A tryptophan on a β-strand is the most distinctive residue of this site on a bacterial YCII protein, and beside it lies a helix bearing both acidic and basic side chains. The binder is a nanobody, and both chains are numbered sequentially. All structures and changes in binding described here come from computation, not laboratory measurement.

Target sequence: MKFAVIIEYGPDKQEVKAHHPAHREYLHRFLENGQLRAAGSFAEDAGSLWILDAEGADAVDKIVKSHPYVKAGVLSKWEIWPMAFWMAQEAMDAS

Starting nanobody: QVQLVESGGGSVQAGGSLRLSCAASGVTSSIERMGWFRQAPGKQREFVAAINLGTGRKYYADSVKGRFTITRDNAKNTMYLQMDSLKPEDTAVYYCNALAAGSYYSYEVYWGQGTQVTVSS

In the starting model, the nanobody's CDR3 runs along the strand containing that tryptophan, Trp78. Binder residues Tyr105, Tyr107 and Val109 form backbone hydrogen bonds with target residues Ile80, Trp78 and Ser76, respectively. All edits are to the binder.

## Step 1: Y105G/S106R

In CDR3, Tyr105 rests against the target's Ala57, Asp61 and Ile80 and hydrogen-bonds to Asp58, while Ser106 only grazes the strand from Lys77 to Glu79. Replacing both is predicted to be strongly deleterious. No reliable binding mode emerges, possibly because glycine removes the ring linking strand and helix and loosens the backbone.

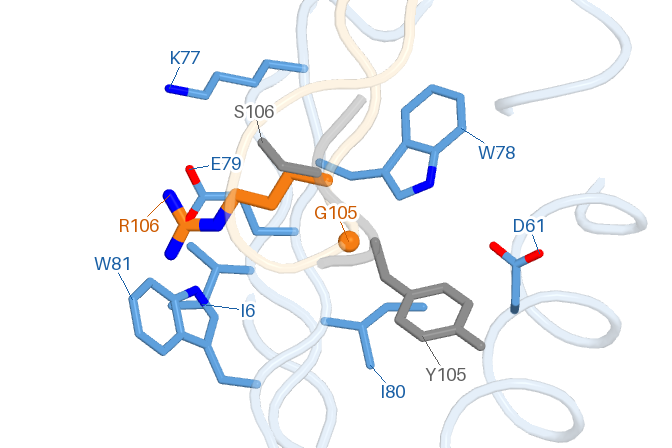
Y105G/S106R laid onto the earlier pose, with old side chains gray, new ones orange and target residues, including Asp61 and Ile80, blue. Each close-up shows one of several predicted models, with close polar atoms joined by dashes; only those that persist from model to model count as bonds in the text.

## Step 2: Y105R/S106L/Y107N

These edits replace the same pair and also Tyr107, which hydrogen-bonds to the target's Asp61 and Lys65 and lies against both and Trp78. The result is a large predicted loss. The binder has no dependable placement, which suggests that arginine and asparagine substitute poorly for the flat tyrosine rings.

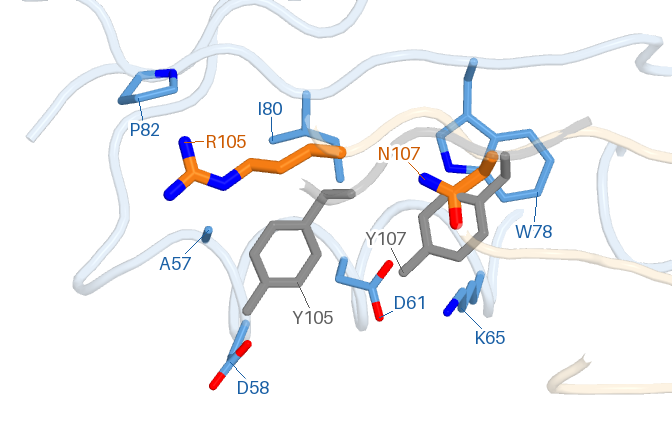
Y105R and Y107N near target Asp58, Asp61, Lys65 and Trp78.

## Step 3: E32W/L99I

Glu32 in CDR1 forms a salt bridge with the target's Lys65, and Leu99 in CDR3 touches Trp78. The variant comes out ahead in the prediction and becomes the running best. Trp32 lies against Lys65, Val70 and Trp78, while Ile99 keeps the Trp78 contact. Covering this largely nonpolar patch may be worth more than the salt bridge, although the two edits share the credit.

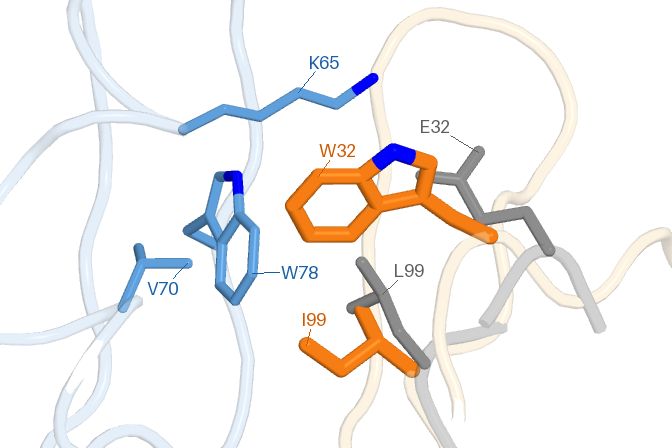
E32W/L99I beside target Lys65, Val70 and Trp78.

## Step 4: W32Y/Y105P/E108S

Trp32 covers the Lys65 patch, Tyr105 pairs with the target's Ile80, and Glu108 in CDR3 brushes Ser76 and Lys77. Together the edits are predicted to be very harmful. The complex is too uncertain to interpret, but proline lacks both the aromatic ring and the amide hydrogen used in strand pairing.

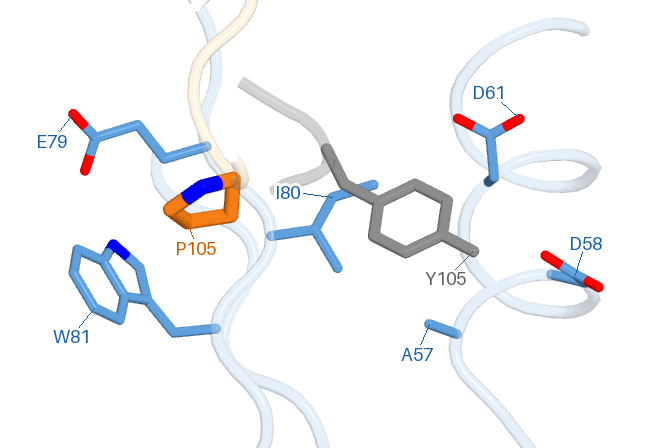
Y105P near target Asp58, Asp61 and Ile80.

## Step 5: W32D/I99Q/Y105G

Trp32 and Ile99 both touch the target's Trp78, and Tyr105 reaches from Ile80 to the helix. This combination falls far behind in the prediction. It finds no credible docking arrangement, plausibly because two polar side chains and a glycine leave much less nonpolar surface to bury.

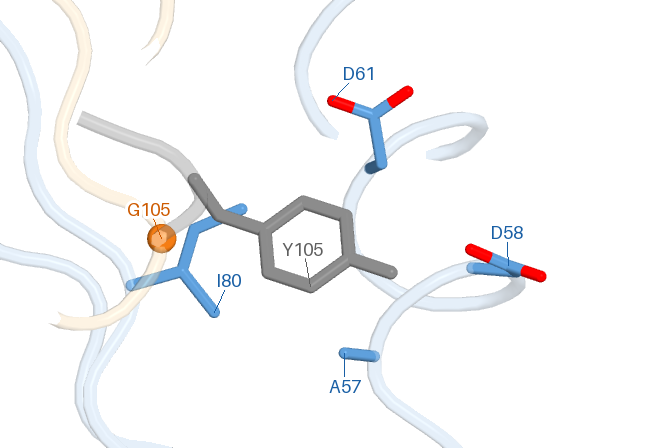
Y105G near target Ala57, Asp58, Asp61 and Ile80.

## Step 6: I99L/Y104I

Ile99 contacts the target's Trp78, and Tyr104 in CDR3 leans on Pro82. A large loss is predicted. No trustworthy pose remains, and the earlier contacts do not explain why, since both replacements are hydrophobic and the starting design already has Leu99.

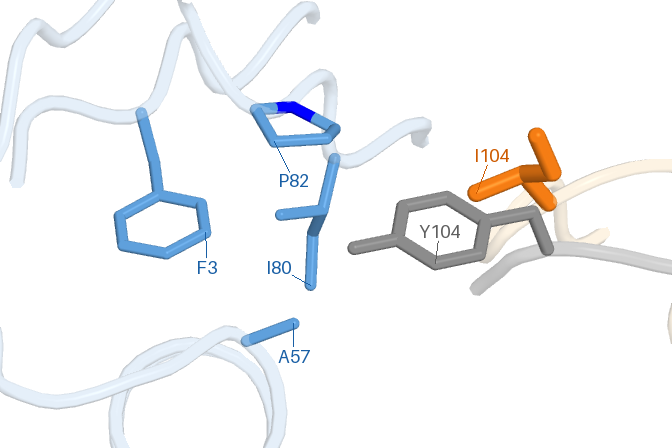
Y104I near target Ile80 and Pro82.

## Step 7: S106H/Y107V

Ser106 makes only glancing contact with the strand, whereas Tyr107 spans the target's Trp78, Asp61 and Lys65. The pair is predicted to be highly deleterious. The binder's position becomes uncertain, perhaps because valine is short and has no hydroxyl to offer the helix.

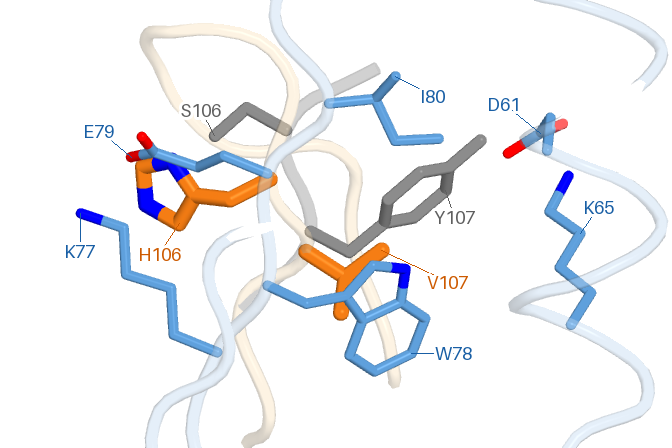
S106H/Y107V laid onto the earlier pose, near target Asp61, Lys65, Trp78 and Glu79.

## Step 8: R33L/Y104P/Y105G

Arg33 in CDR1 skims the target's Lys71, Tyr104 touches Pro82, and Tyr105 sits between Ile80 and the helix. The prediction puts this variant far behind. It yields no convincing complex. Removal of the Tyr105 ring is a plausible cause, though the other edits may contribute.

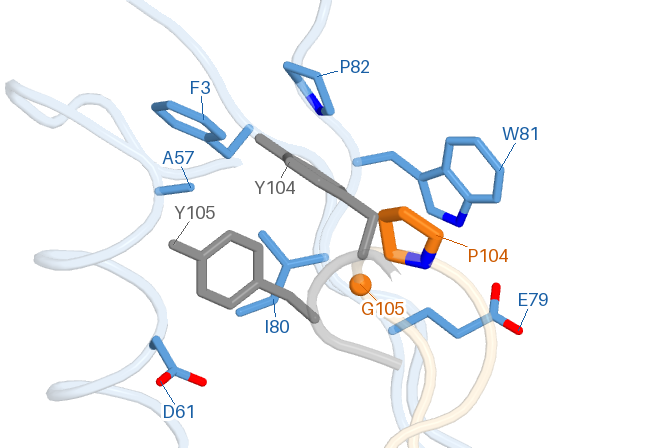
Y104P and Y105G laid onto the earlier pose, near target Ala57, Ile80 and Pro82.

## Step 9: Y105N/S106Q

Amide side chains replace Tyr105, which hydrogen-bonds to the target's Asp58, and its lightly engaged neighbor Ser106. The predicted loss is large. No binding mode is well defined. Asparagine can donate hydrogen bonds but probably lacks the reach and surface to span Ile80 and the helix.

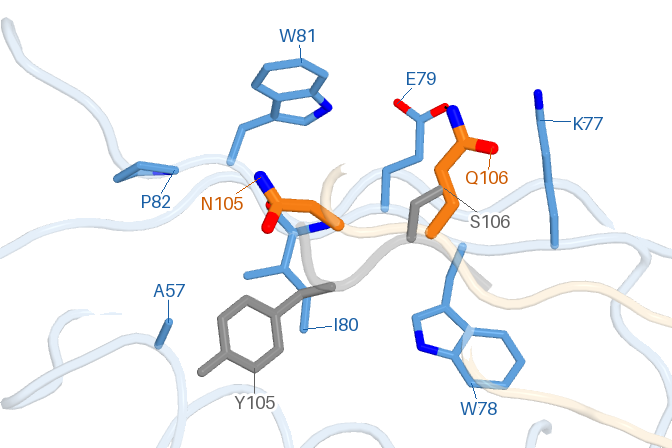
Y105N/S106Q near target Ala57, Glu79, Ile80 and Trp81.

## Step 10: N52E/A101E

Neither Asn52 in CDR2 nor Ala101 in CDR3 has a persistent contact with the target. The edits are predicted to be beneficial and join E32W/L99I in the running best. Neither glutamate engages the target consistently, so their contacts do not account for the gain. In this design, binder Arg33 hydrogen-bonds to the backbone of target Val70.

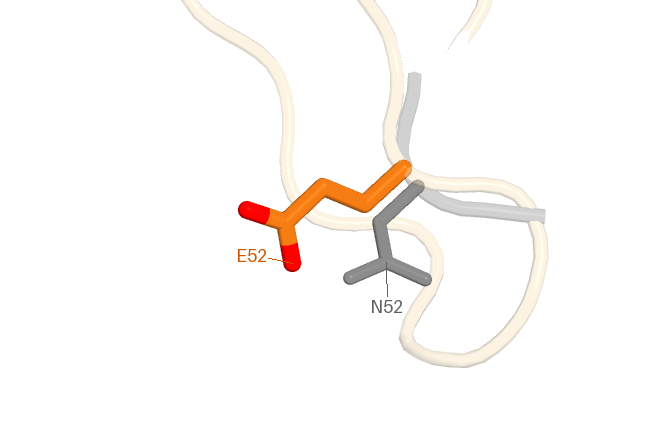
N52E, with no target residue close enough to be drawn.

## Step 11: R33L/Y107F

Arg33 binds the target's Val70 backbone, and Tyr107 hydrogen-bonds to Asp61 and Lys65. Changing both is predicted to be very harmful. The binder cannot be placed reliably. Phenylalanine keeps the ring, so the missing hydroxyl, the missing arginine hydrogen bond, or both may be responsible.

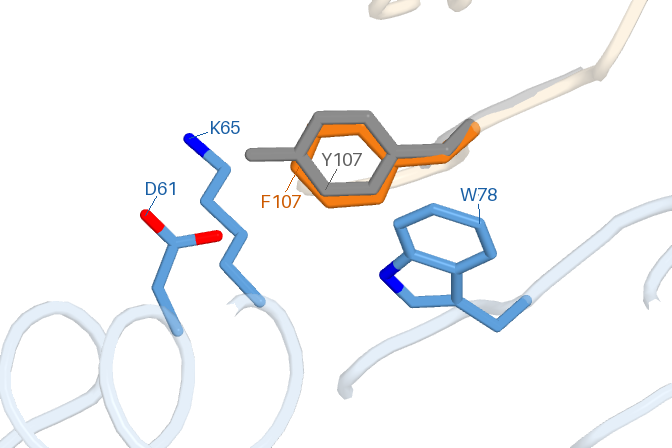
Y107F near target Asp61, Lys65 and Trp78.

## Step 12: W32E/R33N

Trp32 lies against the target's Lys65, Val70 and Trp78, and Arg33 holds the Val70 backbone. This variant comes out behind in the prediction. Glu32 restores the Lys65 salt bridge, Asn33 makes no lasting contact, and the binder's framework Gln44 touches target Glu15. The salt bridge apparently does not repay the lost packing and hydrogen bond.

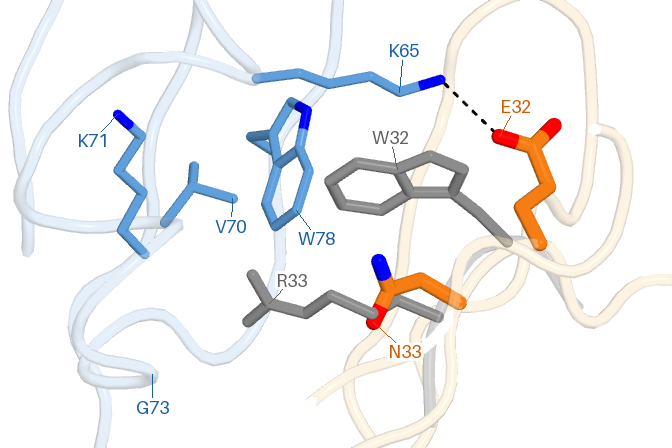
W32E/R33N near target Lys65, Val70, Lys71 and Trp78.

## Step 13: I99L/Y105R

Ile99 touches the target's Trp78, while Tyr105 contacts Ala57, Asp58, Asp61 and Ile80. The outcome is a large predicted loss. Arg105 keeps its backbone bond and packing with Ile80 but loses the helix, despite the aspartates there. Leu99 only brushes Val70 and Trp78. Tyr107 gains contact with Ile80 but loses its hydrogen bond to Lys65, and Arg33 releases Val70. Strand pairing alone therefore seems insufficient.

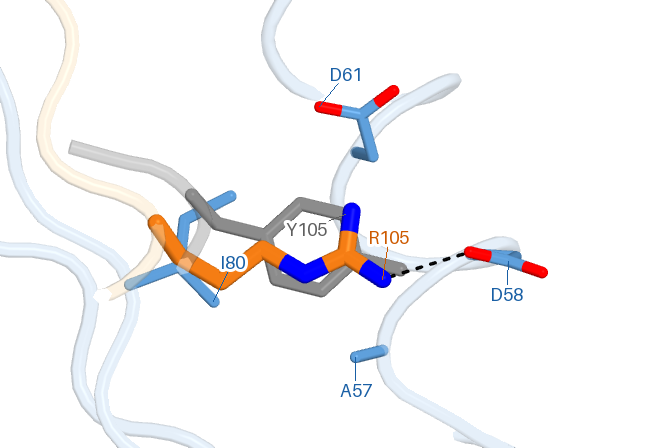
Y105R near target Ala57, Asp58, Asp61 and Ile80.

## Step 14: I99L/Y107V

Both Ile99 and Tyr107 touch the target's Trp78, and the tyrosine also binds Asp61 and Lys65. The edits are predicted to be strongly deleterious. Leu99 and Val107 still contact Trp78, and valine keeps the backbone bond, but it misses the helix. Binder Glu101 forms a salt bridge with Lys65 while approaching the like-charged Asp61. Tyr104 picks up target Trp81, and Tyr105 loses its backbone bond to Ile80. Tyr107 thus probably helps hold the whole loop in position.

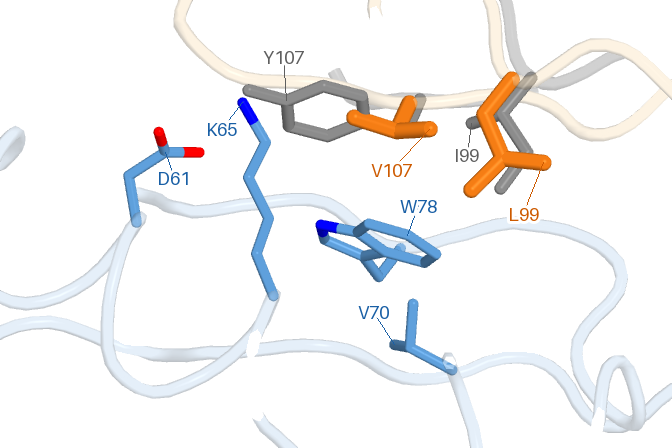
I99L/Y107V near target Asp61, Lys65, Val70 and Trp78.

## Step 15: W32Q/S106H

Trp32 covers the target's Lys65, Val70 and Trp78, and Ser106 sits at the edge of contact with the strand. The pair is predicted to be harmful. Gln32 retains only a hydrogen bond to Lys65, and Arg33 loses its bond to Val70. His106 settles against Glu79 and Trp81, which apparently does not offset the losses in CDR1.

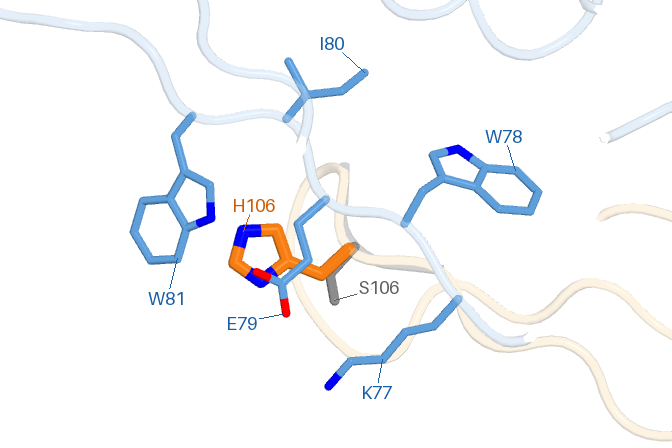
S106H near target Glu79 and Trp81.

## Step 16: S103A/Y104P/S106R

In CDR3, Ser103 has no regular target contact, Tyr104 rests on the target's Pro82, and Ser106 grazes the strand. The result is a predicted gain, and the edits are kept. Ala103 and Pro104 make no steady contacts. Arg106 lies against Glu79 and Trp81 and hydrogen-bonds to the Ile80 backbone, while Tyr107 regains packing against Asp61. Arginine's long, positive side chain suits an acidic and aromatic surface, and proline may stiffen the loop, but neither effect is isolated. S106R and Y104P also appear in the losses of steps 1 and 8, each time alongside Y105G.

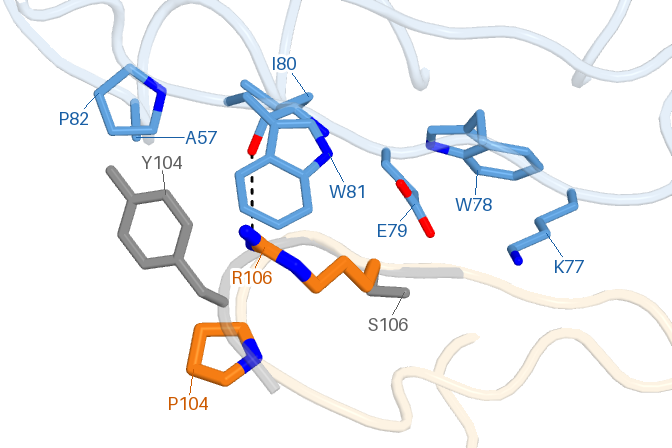
Y104P and S106R near target Glu79, Ile80, Trp81 and Pro82.

## The final design

The step 16 design is the overall best, carrying E32W/N52E/L99I/A101E/S103A/Y104P/S106R. It comes out far ahead of the start in the prediction, and its interface is modelled with confidence.

Final nanobody: QVQLVESGGGSVQAGGSLRLSCAASGVTSSIWRMGWFRQAPGKQREFVAAIELGTGRKYYADSVKGRFTITRDNAKNTMYLQMDSLKPEDTAVYYCNAIAEGAPYRYEVYWGQGTQVTVSS

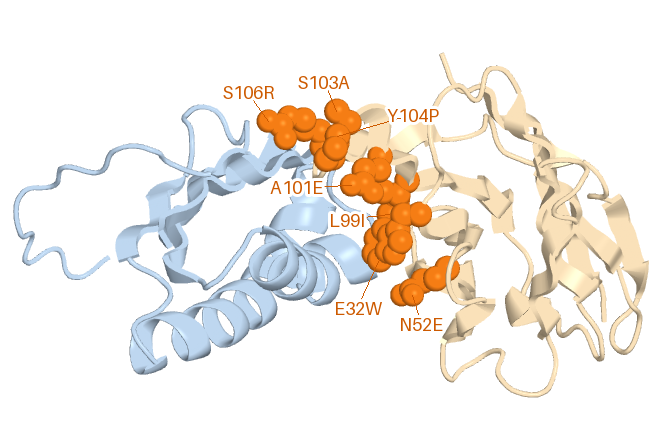
The final complex, with the target pale blue, the binder pale orange and side chains that differ from the start as orange spheres.

## What the target wants

The predictions favor a CDR3 that pairs with the target strand at Ser76, Trp78 and Ile80 and reaches the adjacent helix through tyrosines at binder positions 105 and 107. Their rings supply packing, and their hydroxyls suit the target's Asp58, Asp61 and Lys65. Every variant replacing either tyrosine falls far behind, although each also carries other edits.

Around this core, the predictions favor tryptophan at binder position 32 and isoleucine at 99, both against target Trp78. They also favor Arg33 reaching the target's Val70 backbone and Arg106 lying over Glu79 and Trp81. The binder's framework Phe37 contacts target Ala72 and Gly73 and, like Val109, is never varied. Position 104 can give up its aromatic ring, at least in the final combination.

The changes to avoid, according to the predictions, are shortening or removing either tyrosine, substituting arginine at 105 to match the aspartates, and trading Trp32 for a polar partner of Lys65.